Mutating a nanobody against a Bradyrhizobium DUF6314 protein

Our starting design is a nanobody that rests its CDR2 and CDR3 loops against the strands and nearby loops of a DUF6314 domain-containing protein from Bradyrhizobium.

The target: MIADGPQAAVVSAWRSPGDVFACLRGEWKLLRRLDGRGWMQGTATFSDGADGNLAYHERGRVRLDAQEFKAERKYVFAARAAGFAVYFAETPLRLFHEVKLTLANGTLTGQASHLCAADLYRSRYAFLPDGRFTIEHEVSGPKKSYLLSTMFAR

The starting nanobody: QVQLQESGGGLVQAGDSLRLSCAASGRSISTYTIGWFRQAPGKEREFVAASRSSIFYADSVKGRFTISRNNAKNTVYLQMNSLKPEDTAVYYCVAGRDPLLVLGYIEEEYDYWGQGTQVTVSS

Folding the sequences together gives this model.
Amino acid sequence: MIADGPQAAVVSAWRSPGDVFACLRGEWKLLRRLDGRGWMQGTATFSDGADGNLAYHERGRVRLDAQEFKAERKYVFAARAAGFAVYFAETPLRLFHEVKLTLANGTLTGQASHLCAADLYRSRYAFLPDGRFTIEHEVSGPKKSYLLSTMFAR
Amino acid sequence: QVQLQESGGGLVQAGDSLRLSCAASGRSISTYTIGWFRQAPGKEREFVAASRSSIFYADSVKGRFTISRNNAKNTVYLQMNSLKPEDTAVYYCVAGRDPLLVLGYIEEEYDYWGQGTQVTVSS
Repeated sequence: MIADGPQAAVVSAWRSPGDVFACLRGEWKLLRRLDGRGWMQGTATFSDGADGNLAYHERGRVRLDAQEFKAERKYVFAARAAGFAVYFAETPLRLFHEVKLTLANGTLTGQASHLCAADLYRSRYAFLPDGRFTIEHEVSGPKKSYLLSTMFAR
Repeated sequence: QVQLQESGGGLVQAGDSLRLSCAASGRSISTYTIGWFRQAPGKEREFVAASRSSIFYADSVKGRFTISRNNAKNTVYLQMNSLKPEDTAVYYCVAGRDPLLVLGYIEEEYDYWGQGTQVTVSS
């Protein structure tokens, strides 16, 4: 029973797995932690690109291993029926991974992986009902072991 | 496999310029992040610069160093101007394919390392 009369059901800002891609467009603040080694604070934009894709561009300041610098990173996002694909921003585009989203407890989540030689990149996406989203990348391999956690808000 | 060979190191005076080259073979560098790390005697290795679709510099060299690449020649350059004694180090060319962490500021994202070239800046 909803107290104080009927209230609309809480609607995710992301609506459904198929709607997330279109909702990404625009500017986001980001905060990233680098597995106890540092952090990044900055902005990211999803802008219209070729063929209905979204061009992702992040920029900010990084503190890592006692060094500070300005940093950028680019990807291309492409729509999929129940999520999206992420490409490294190269010519020609090279697939990083595809994400299929499902609803769990009011949050749209998806996982993906990318194998580069012996290194495994496991990624987890969560699109929160309040309109924020997170991306975690866990990288493991013979010589690599780190975790990136990023929160996006606007 | 990518093989990297640096050249252009040497002894120079403070204020001088020097250009390092990194010749890559085995594969095209067009899909790699190529960069430079350096290690001064008794210090840990530190990031200098990296190039892919964007270019990144450590704050300590910004405005003095310029990284560039020629994909057709499979070569990366580090132009070092206004050199200071604190720039004295072994400079390593490095290559990584799928960097996630702010485009290659972490050594672990680089799978291929050159042998290094010595740069010595006297006062």

Residues are numbered sequentially along each chain, without an antibody numbering scheme. All structures and outcomes here are computed, so read every effect on binding as a prediction.

In CDR2, Arg52 and Asp59 form salt bridges with target Glu90 and Arg61. In CDR3, Asp98 pairs with target Arg94, Leu100 nestles against target Tyr121, His137 and Leu148, and Tyr105 lies on target Phe69 and Ala71. Each candidate mutates the best nanobody so far, which we call the parent.

Suppose we can only afford candidates that improve binding. Does Ile34Val qualify?

Result: It doesn't; predicted binding is flat. Neither side chain at this CDR1 position makes steady contact with the target. Binder Tyr105 loses its hydrogen bond to the target Lys70 backbone at no evident cost, and we keep the parent.

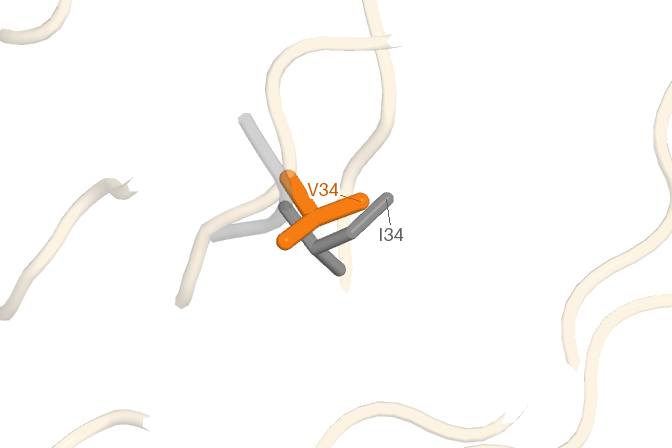
Ile34Val is shown with the old side chain gray and the new one orange; target residues, blue in close-ups, are too distant to appear. Here and below, any dashes link polar atoms that lie close in one sampled model; the text goes by what most predictions agree on, which may be fewer bonds.

Does Arg52Ser with Leu103Ile undermine what the parent does well?

Result: No, the candidate is predicted to keep pace. Ser52 gives up the salt bridge to target Glu90 but also escapes the like charge of target Arg94. In CDR3, Ile103 picks up target Ala71 as binder Tyr105 lets go of it. Gains and losses may cancel, and neither mutation is kept.

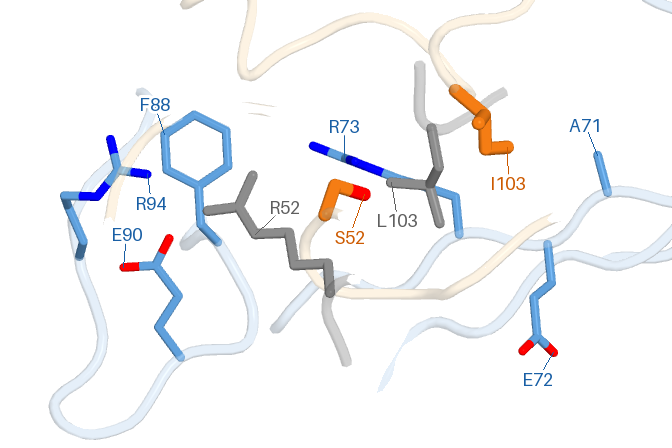
Arg52Ser and Leu103Ile appear with target residues including Ala71, Glu90 and Arg94.

Is Thr31Trp an upgrade or a downgrade?

Result: Neither; the prediction is a sideways move. Thr31 in CDR1 only grazes target Arg94, and tryptophan finds no steady partner despite its size. Binder Val102 gains contact with target Arg73, but the parent stays.

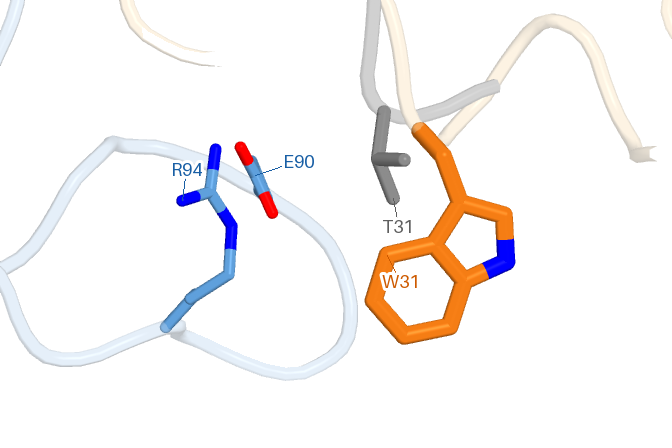
Thr31Trp is drawn with target Glu90 and Arg94.

Does Ser54Asn with Tyr105Ser earn a place in our budget?

Result: It doesn't; computed binding is about level. Asn54 in CDR2 settles against target Glu72, while Ser105 keeps target Phe69 but loses Ala71 and the hydrogen bond to Lys70. New framework contacts with target Gln67 may help offset the missing ring.

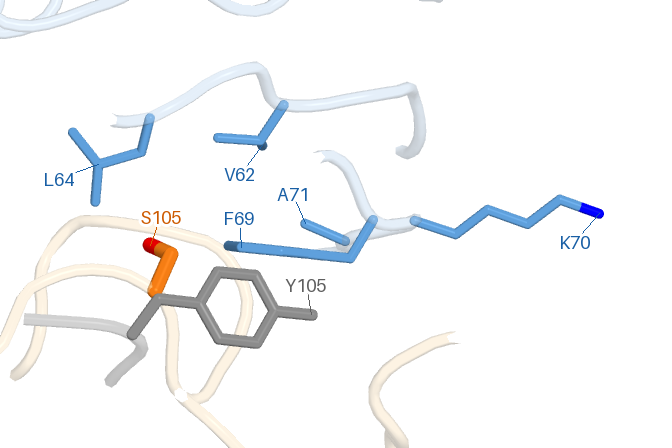
Tyr105Ser appears with target residues including Phe69, Lys70 and Ala71.

Does Arg97Gln weaken the parent's hold?

Result: No, it is expected to hold about as well. Glutamine at this CDR3 position still touches target Cys116 and removes a positive charge near target Arg94. Any relief may be offset by binder Asp59 losing its salt bridge to target Arg61. The starting design remains the parent.

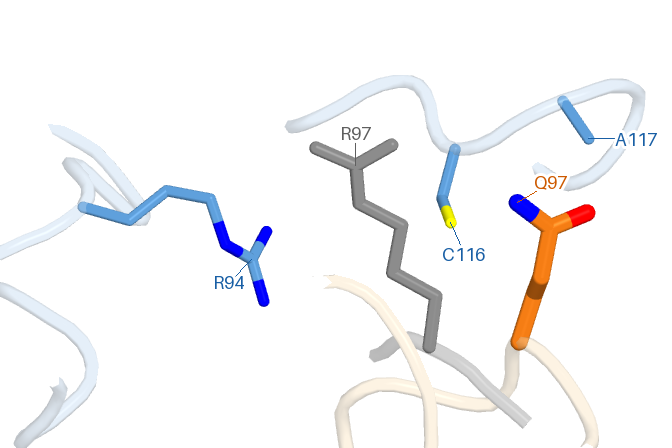
Arg97Gln is shown with target Arg94, Cys116 and Ala117.

Is Leu101Ile with Ile106Lys a step up or a step down?

Result: A large step up in predicted binding, and this becomes the parent. Both positions are in CDR3. Leu101 only brushes target Arg73, and Ile101 has no steady contact. Ile106 rests on target Arg37 and Leu64, whereas Lys106 forms a salt bridge with target Asp65, although it sits near the positive Arg37.

The nanobody also shifts its pose. Its Ser53 now makes a backbone hydrogen bond with target Lys74 and touches Phe88, and its Ser54 hydrogen-bonds to target Arg73. Some old contacts go, including the bridge to target Arg61. The new charge pair and the reseated CDR2 plausibly explain the gain, but we cannot credit either mutation alone.

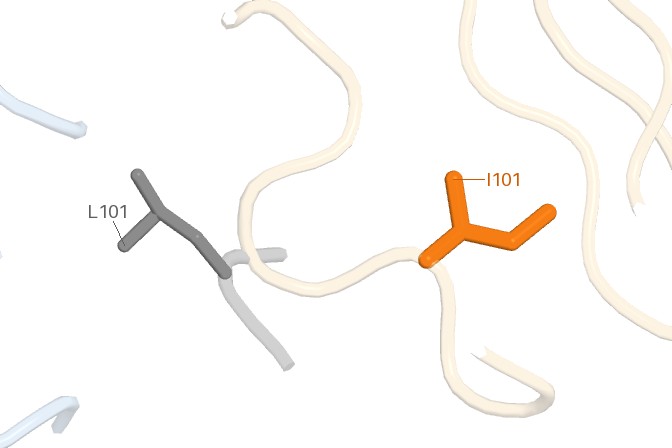
Leu101Ile is shown with the old binder laid onto the new pose and no target residue near enough to draw.

If we pay only for better binding, does Asp98Gln qualify?

Result: It doesn't; predicted binding falls sharply. In the parent's pose, Asp98 hydrogen-bonds to target Tyr121 and forms a salt bridge with target Lys144. Neutral glutamine cannot supply that charge pair, a possible cause, but the candidate's placement is too uncertain for us to read its contacts.

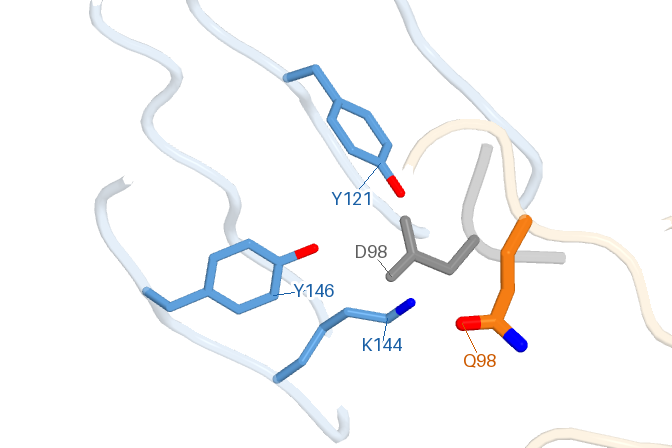
Asp98Gln appears with target Tyr121, Lys144 and Tyr146.

Does Phe56Met undercut the parent's strengths?

Result: No, it builds on them, improving predicted binding, and we carry it forward. Phe56 in CDR2 touches target Val62, Phe69 and Ala71, while methionine touches only Phe69. A flexible chain may fit this hydrophobic patch more comfortably than a rigid ring, though the contacts alone do not explain the gain.

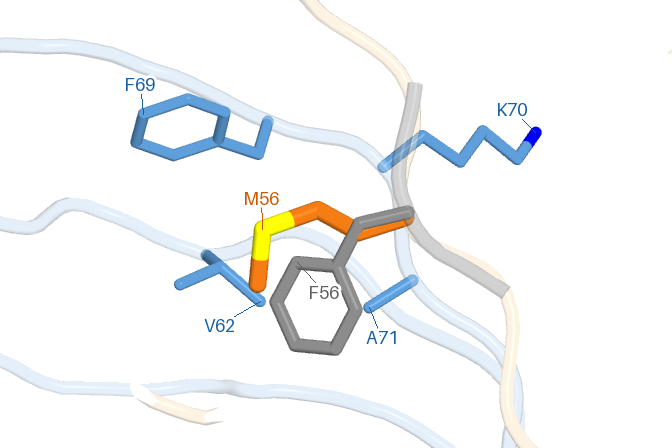
Phe56Met is drawn with target Val62, Phe69, Lys70 and Ala71.

Is Ser53Asp with Val102Ala an upgrade or a downgrade?

Result: A large predicted downgrade. In CDR2, Asp53 keeps target Phe88 but loses the backbone bond to Lys74 and the fit against Ala89 and Glu90. In CDR3, the shorter Ala102 gives up valine's hydrophobic packing with target Leu34, Tyr146 and Leu148. Either loss could matter.

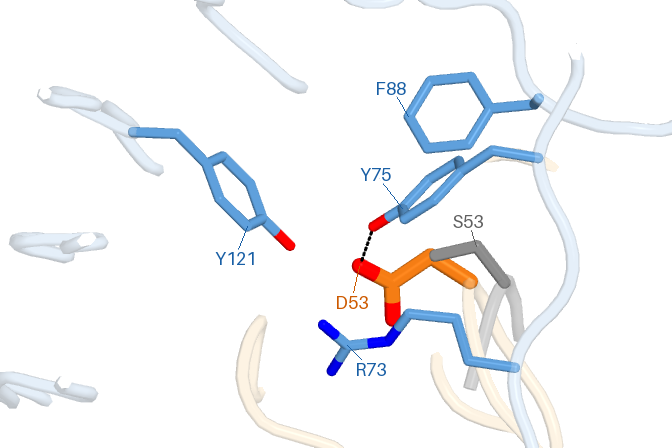
Ser53Asp is shown with target Arg73, Tyr75, Phe88 and Tyr121, the old binder laid onto the new pose.

Is Ser53His an improvement worth paying for?

Result: It isn't; modelled binding goes down. Histidine preserves the backbone bond to target Lys74 and the contact with Phe88, yet no longer lies against Ala89 and Glu90. Perhaps the small serine tucks against that target loop in a way a ring cannot.

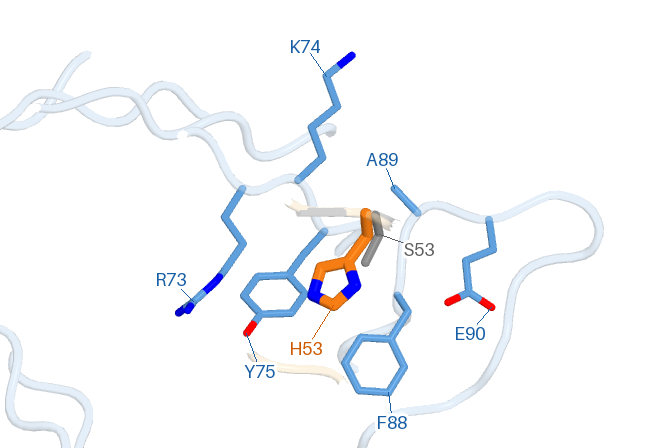
Ser53His appears with target residues including Lys74, Phe88, Ala89 and Glu90.

Does Tyr57Leu with Tyr105Arg undermine the parent?

Result: Yes, severely, according to the prediction. Leu57 in CDR2 keeps the backbone bond to target Lys70. Arg105 still lies on target Leu64, Asp65 and Phe69, and trades a hydrogen bond with Asp65 for a salt bridge. These contacts do not explain the drop, and we cannot tell which tyrosine is missed.

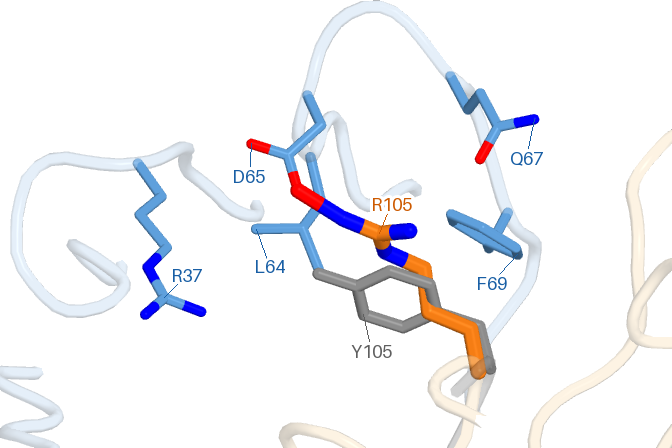
Tyr105Arg is drawn with target residues including Leu64, Asp65 and Phe69.

Does Asp98Ala move binding up or down?

Result: Down, in the prediction. Alanine scarcely reaches target Tyr121 and Lys144, so the hydrogen bond and salt bridge disappear, and binder Leu100 loses its backbone bond to target Arg73. Since glutamine also fares poorly here, the aspartate's charged group seems to matter.

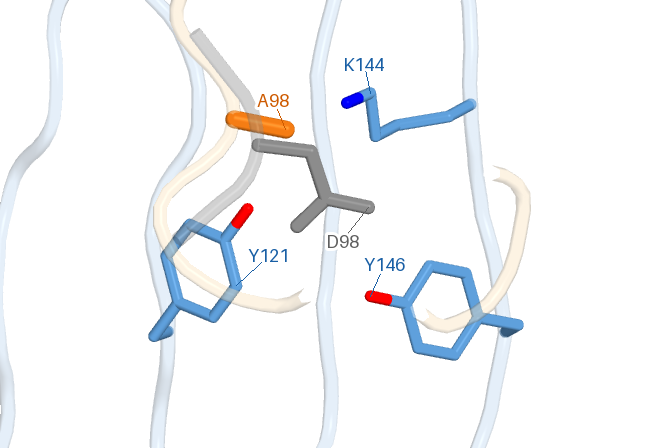
Asp98Ala is shown with target Tyr121, Lys144 and Tyr146.

On the same budget, does Ser53Leu with Asp59Ser make the cut?

Result: It doesn't; computed binding drops steeply. Ser59 in CDR2 keeps its backbone bond and packing with target Glu68 while removing a like charge, which looks harmless. Leu53, like histidine, retains target Lys74 and Phe88 but loses Ala89 and Glu90. That casts suspicion on position 53, though the pair cannot settle it.

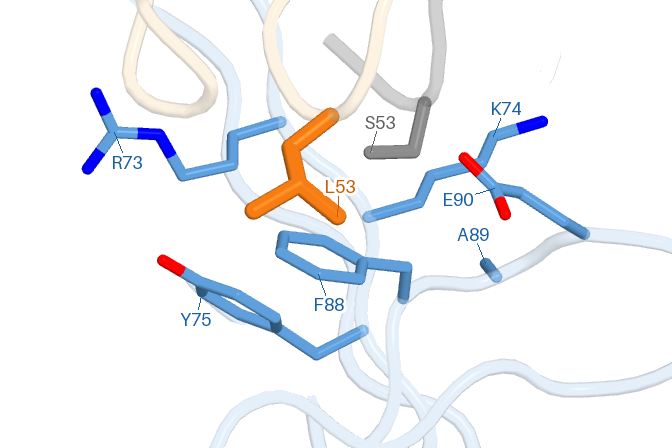
Ser53Leu appears with target residues including Lys74, Phe88, Ala89 and Glu90.

Does Ser54Tyr with Ile55Tyr erode what the parent has?

Result: Yes, predicted binding is far weaker. Both CDR2 tyrosines add packing along the target strand around Glu72, and position 55 keeps its backbone bond there. However, position 54 loses its hydrogen bond to target Arg73, and binder Ser53 comes away from target Phe88. The added bulk may disturb a close fit.

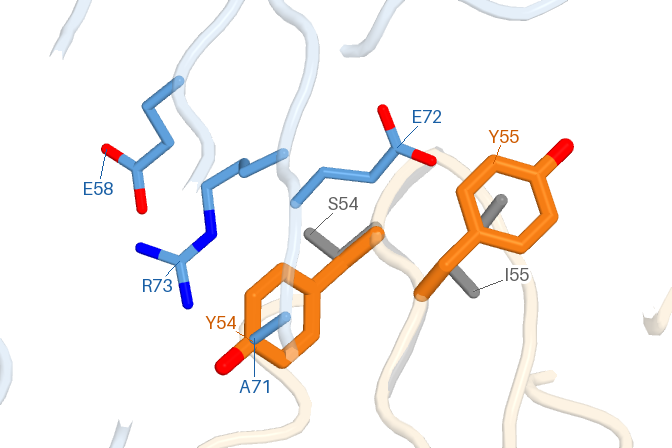
Ser54Tyr and Ile55Tyr are drawn with target Glu58, Ala71, Glu72 and Arg73.

Would you call Val102Tyr an upgrade or a downgrade?

Result: Neither; expected binding is about the same. Tyrosine keeps target Leu148, exchanges Leu34 and Tyr146 for Arg32 and Arg73, and hydrogen-bonds to that Arg73. There appears to be room for a larger residue, but with no clear gain the parent keeps valine.

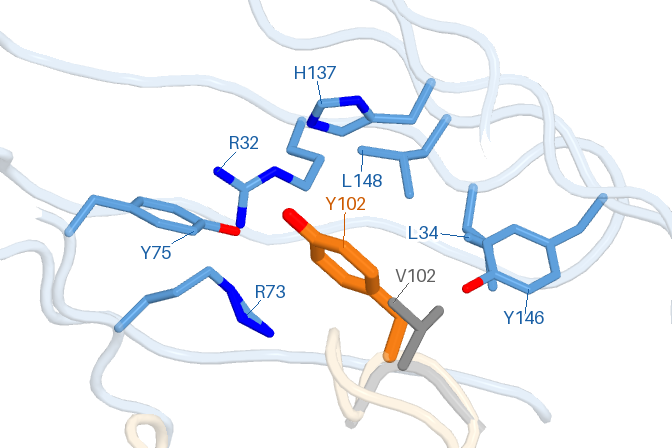
Val102Tyr is shown with target residues including Arg32, Leu34, Arg73, Tyr146 and Leu148.

Does Ser53Glu qualify for our spending?

Result: It doesn't; predicted binding is much worse. Glutamate still touches target Phe88, but loses the backbone bond to Lys74 and the packing with Ala89 and Glu90. It also puts a negative charge beside target Glu90, so repulsion probably compounds a poor fit.

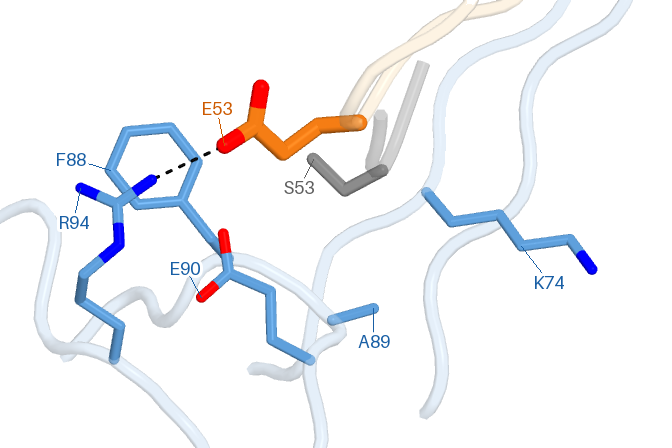
Ser53Glu appears with target Lys74, Phe88, Ala89, Glu90 and Arg94.

Does Arg52Met compromise the parent's grip?

Result: Yes, modelled binding weakens. Methionine loses the salt bridge to target Glu90 and only skims target Arg94. In this pose, the bridge seems worth more than relief from the nearby like charge. The earlier Arg52Ser is tolerated, but with a second mutation and before the pose shifts.

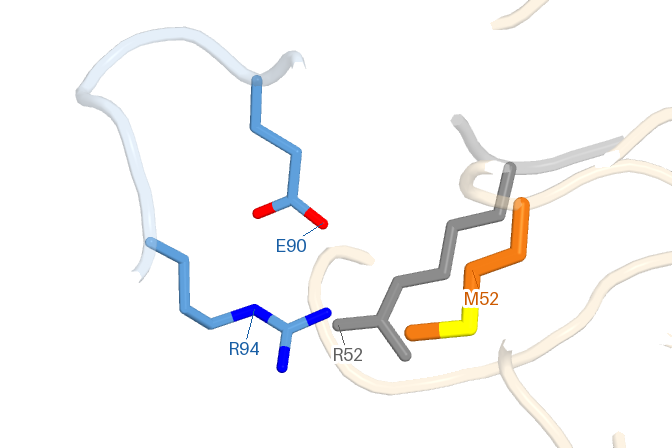
Arg52Met is drawn with target Glu90 and Arg94.

The best design overall carries Phe56Met, Leu101Ile and Ile106Lys. It is predicted to bind far better than the start, with a confidently modelled interface.

Its sequence: QVQLQESGGGLVQAGDSLRLSCAASGRSISTYTIGWFRQAPGKEREFVAASRSSIMYADSVKGRFTISRNNAKNTVYLQMNSLKPEDTAVYYCVAGRDPLIVLGYKEEEYDYWGQGTQVTVSS

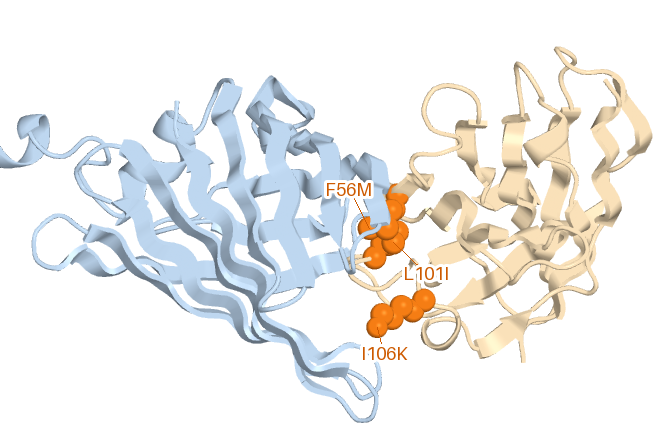
The final complex shows the target in pale blue and the binder in pale orange, with side chains that differ from the start as orange spheres.

What, then, does this target want? The predictions favor a CDR2 that runs along a target strand, with binder Ser53, Ile55, Tyr57 and Asp59 bonding backbone to backbone with target Lys74, Glu72, Lys70 and Glu68. Around that pairing, they favor a positive Arg52 facing target Glu90, a small serine at 53, and methionine over phenylalanine at 56, against target Phe69.

In CDR3, they favor an acidic Asp98 for target Tyr121 and Lys144, and the combination of Ile101 with Lys106, whose charge reaches target Asp65. Binder Pro99, Leu100 and Val102 supply hydrophobic packing, and position 102 also accepts tyrosine.

The predictions argue against larger or acidic residues at binder position 53 and against removing the charge at 52 or 98. They also disfavor adding tyrosines at both 54 and 55, or combining Tyr57Leu with Tyr105Arg, even though those candidates gain packing or a salt bridge.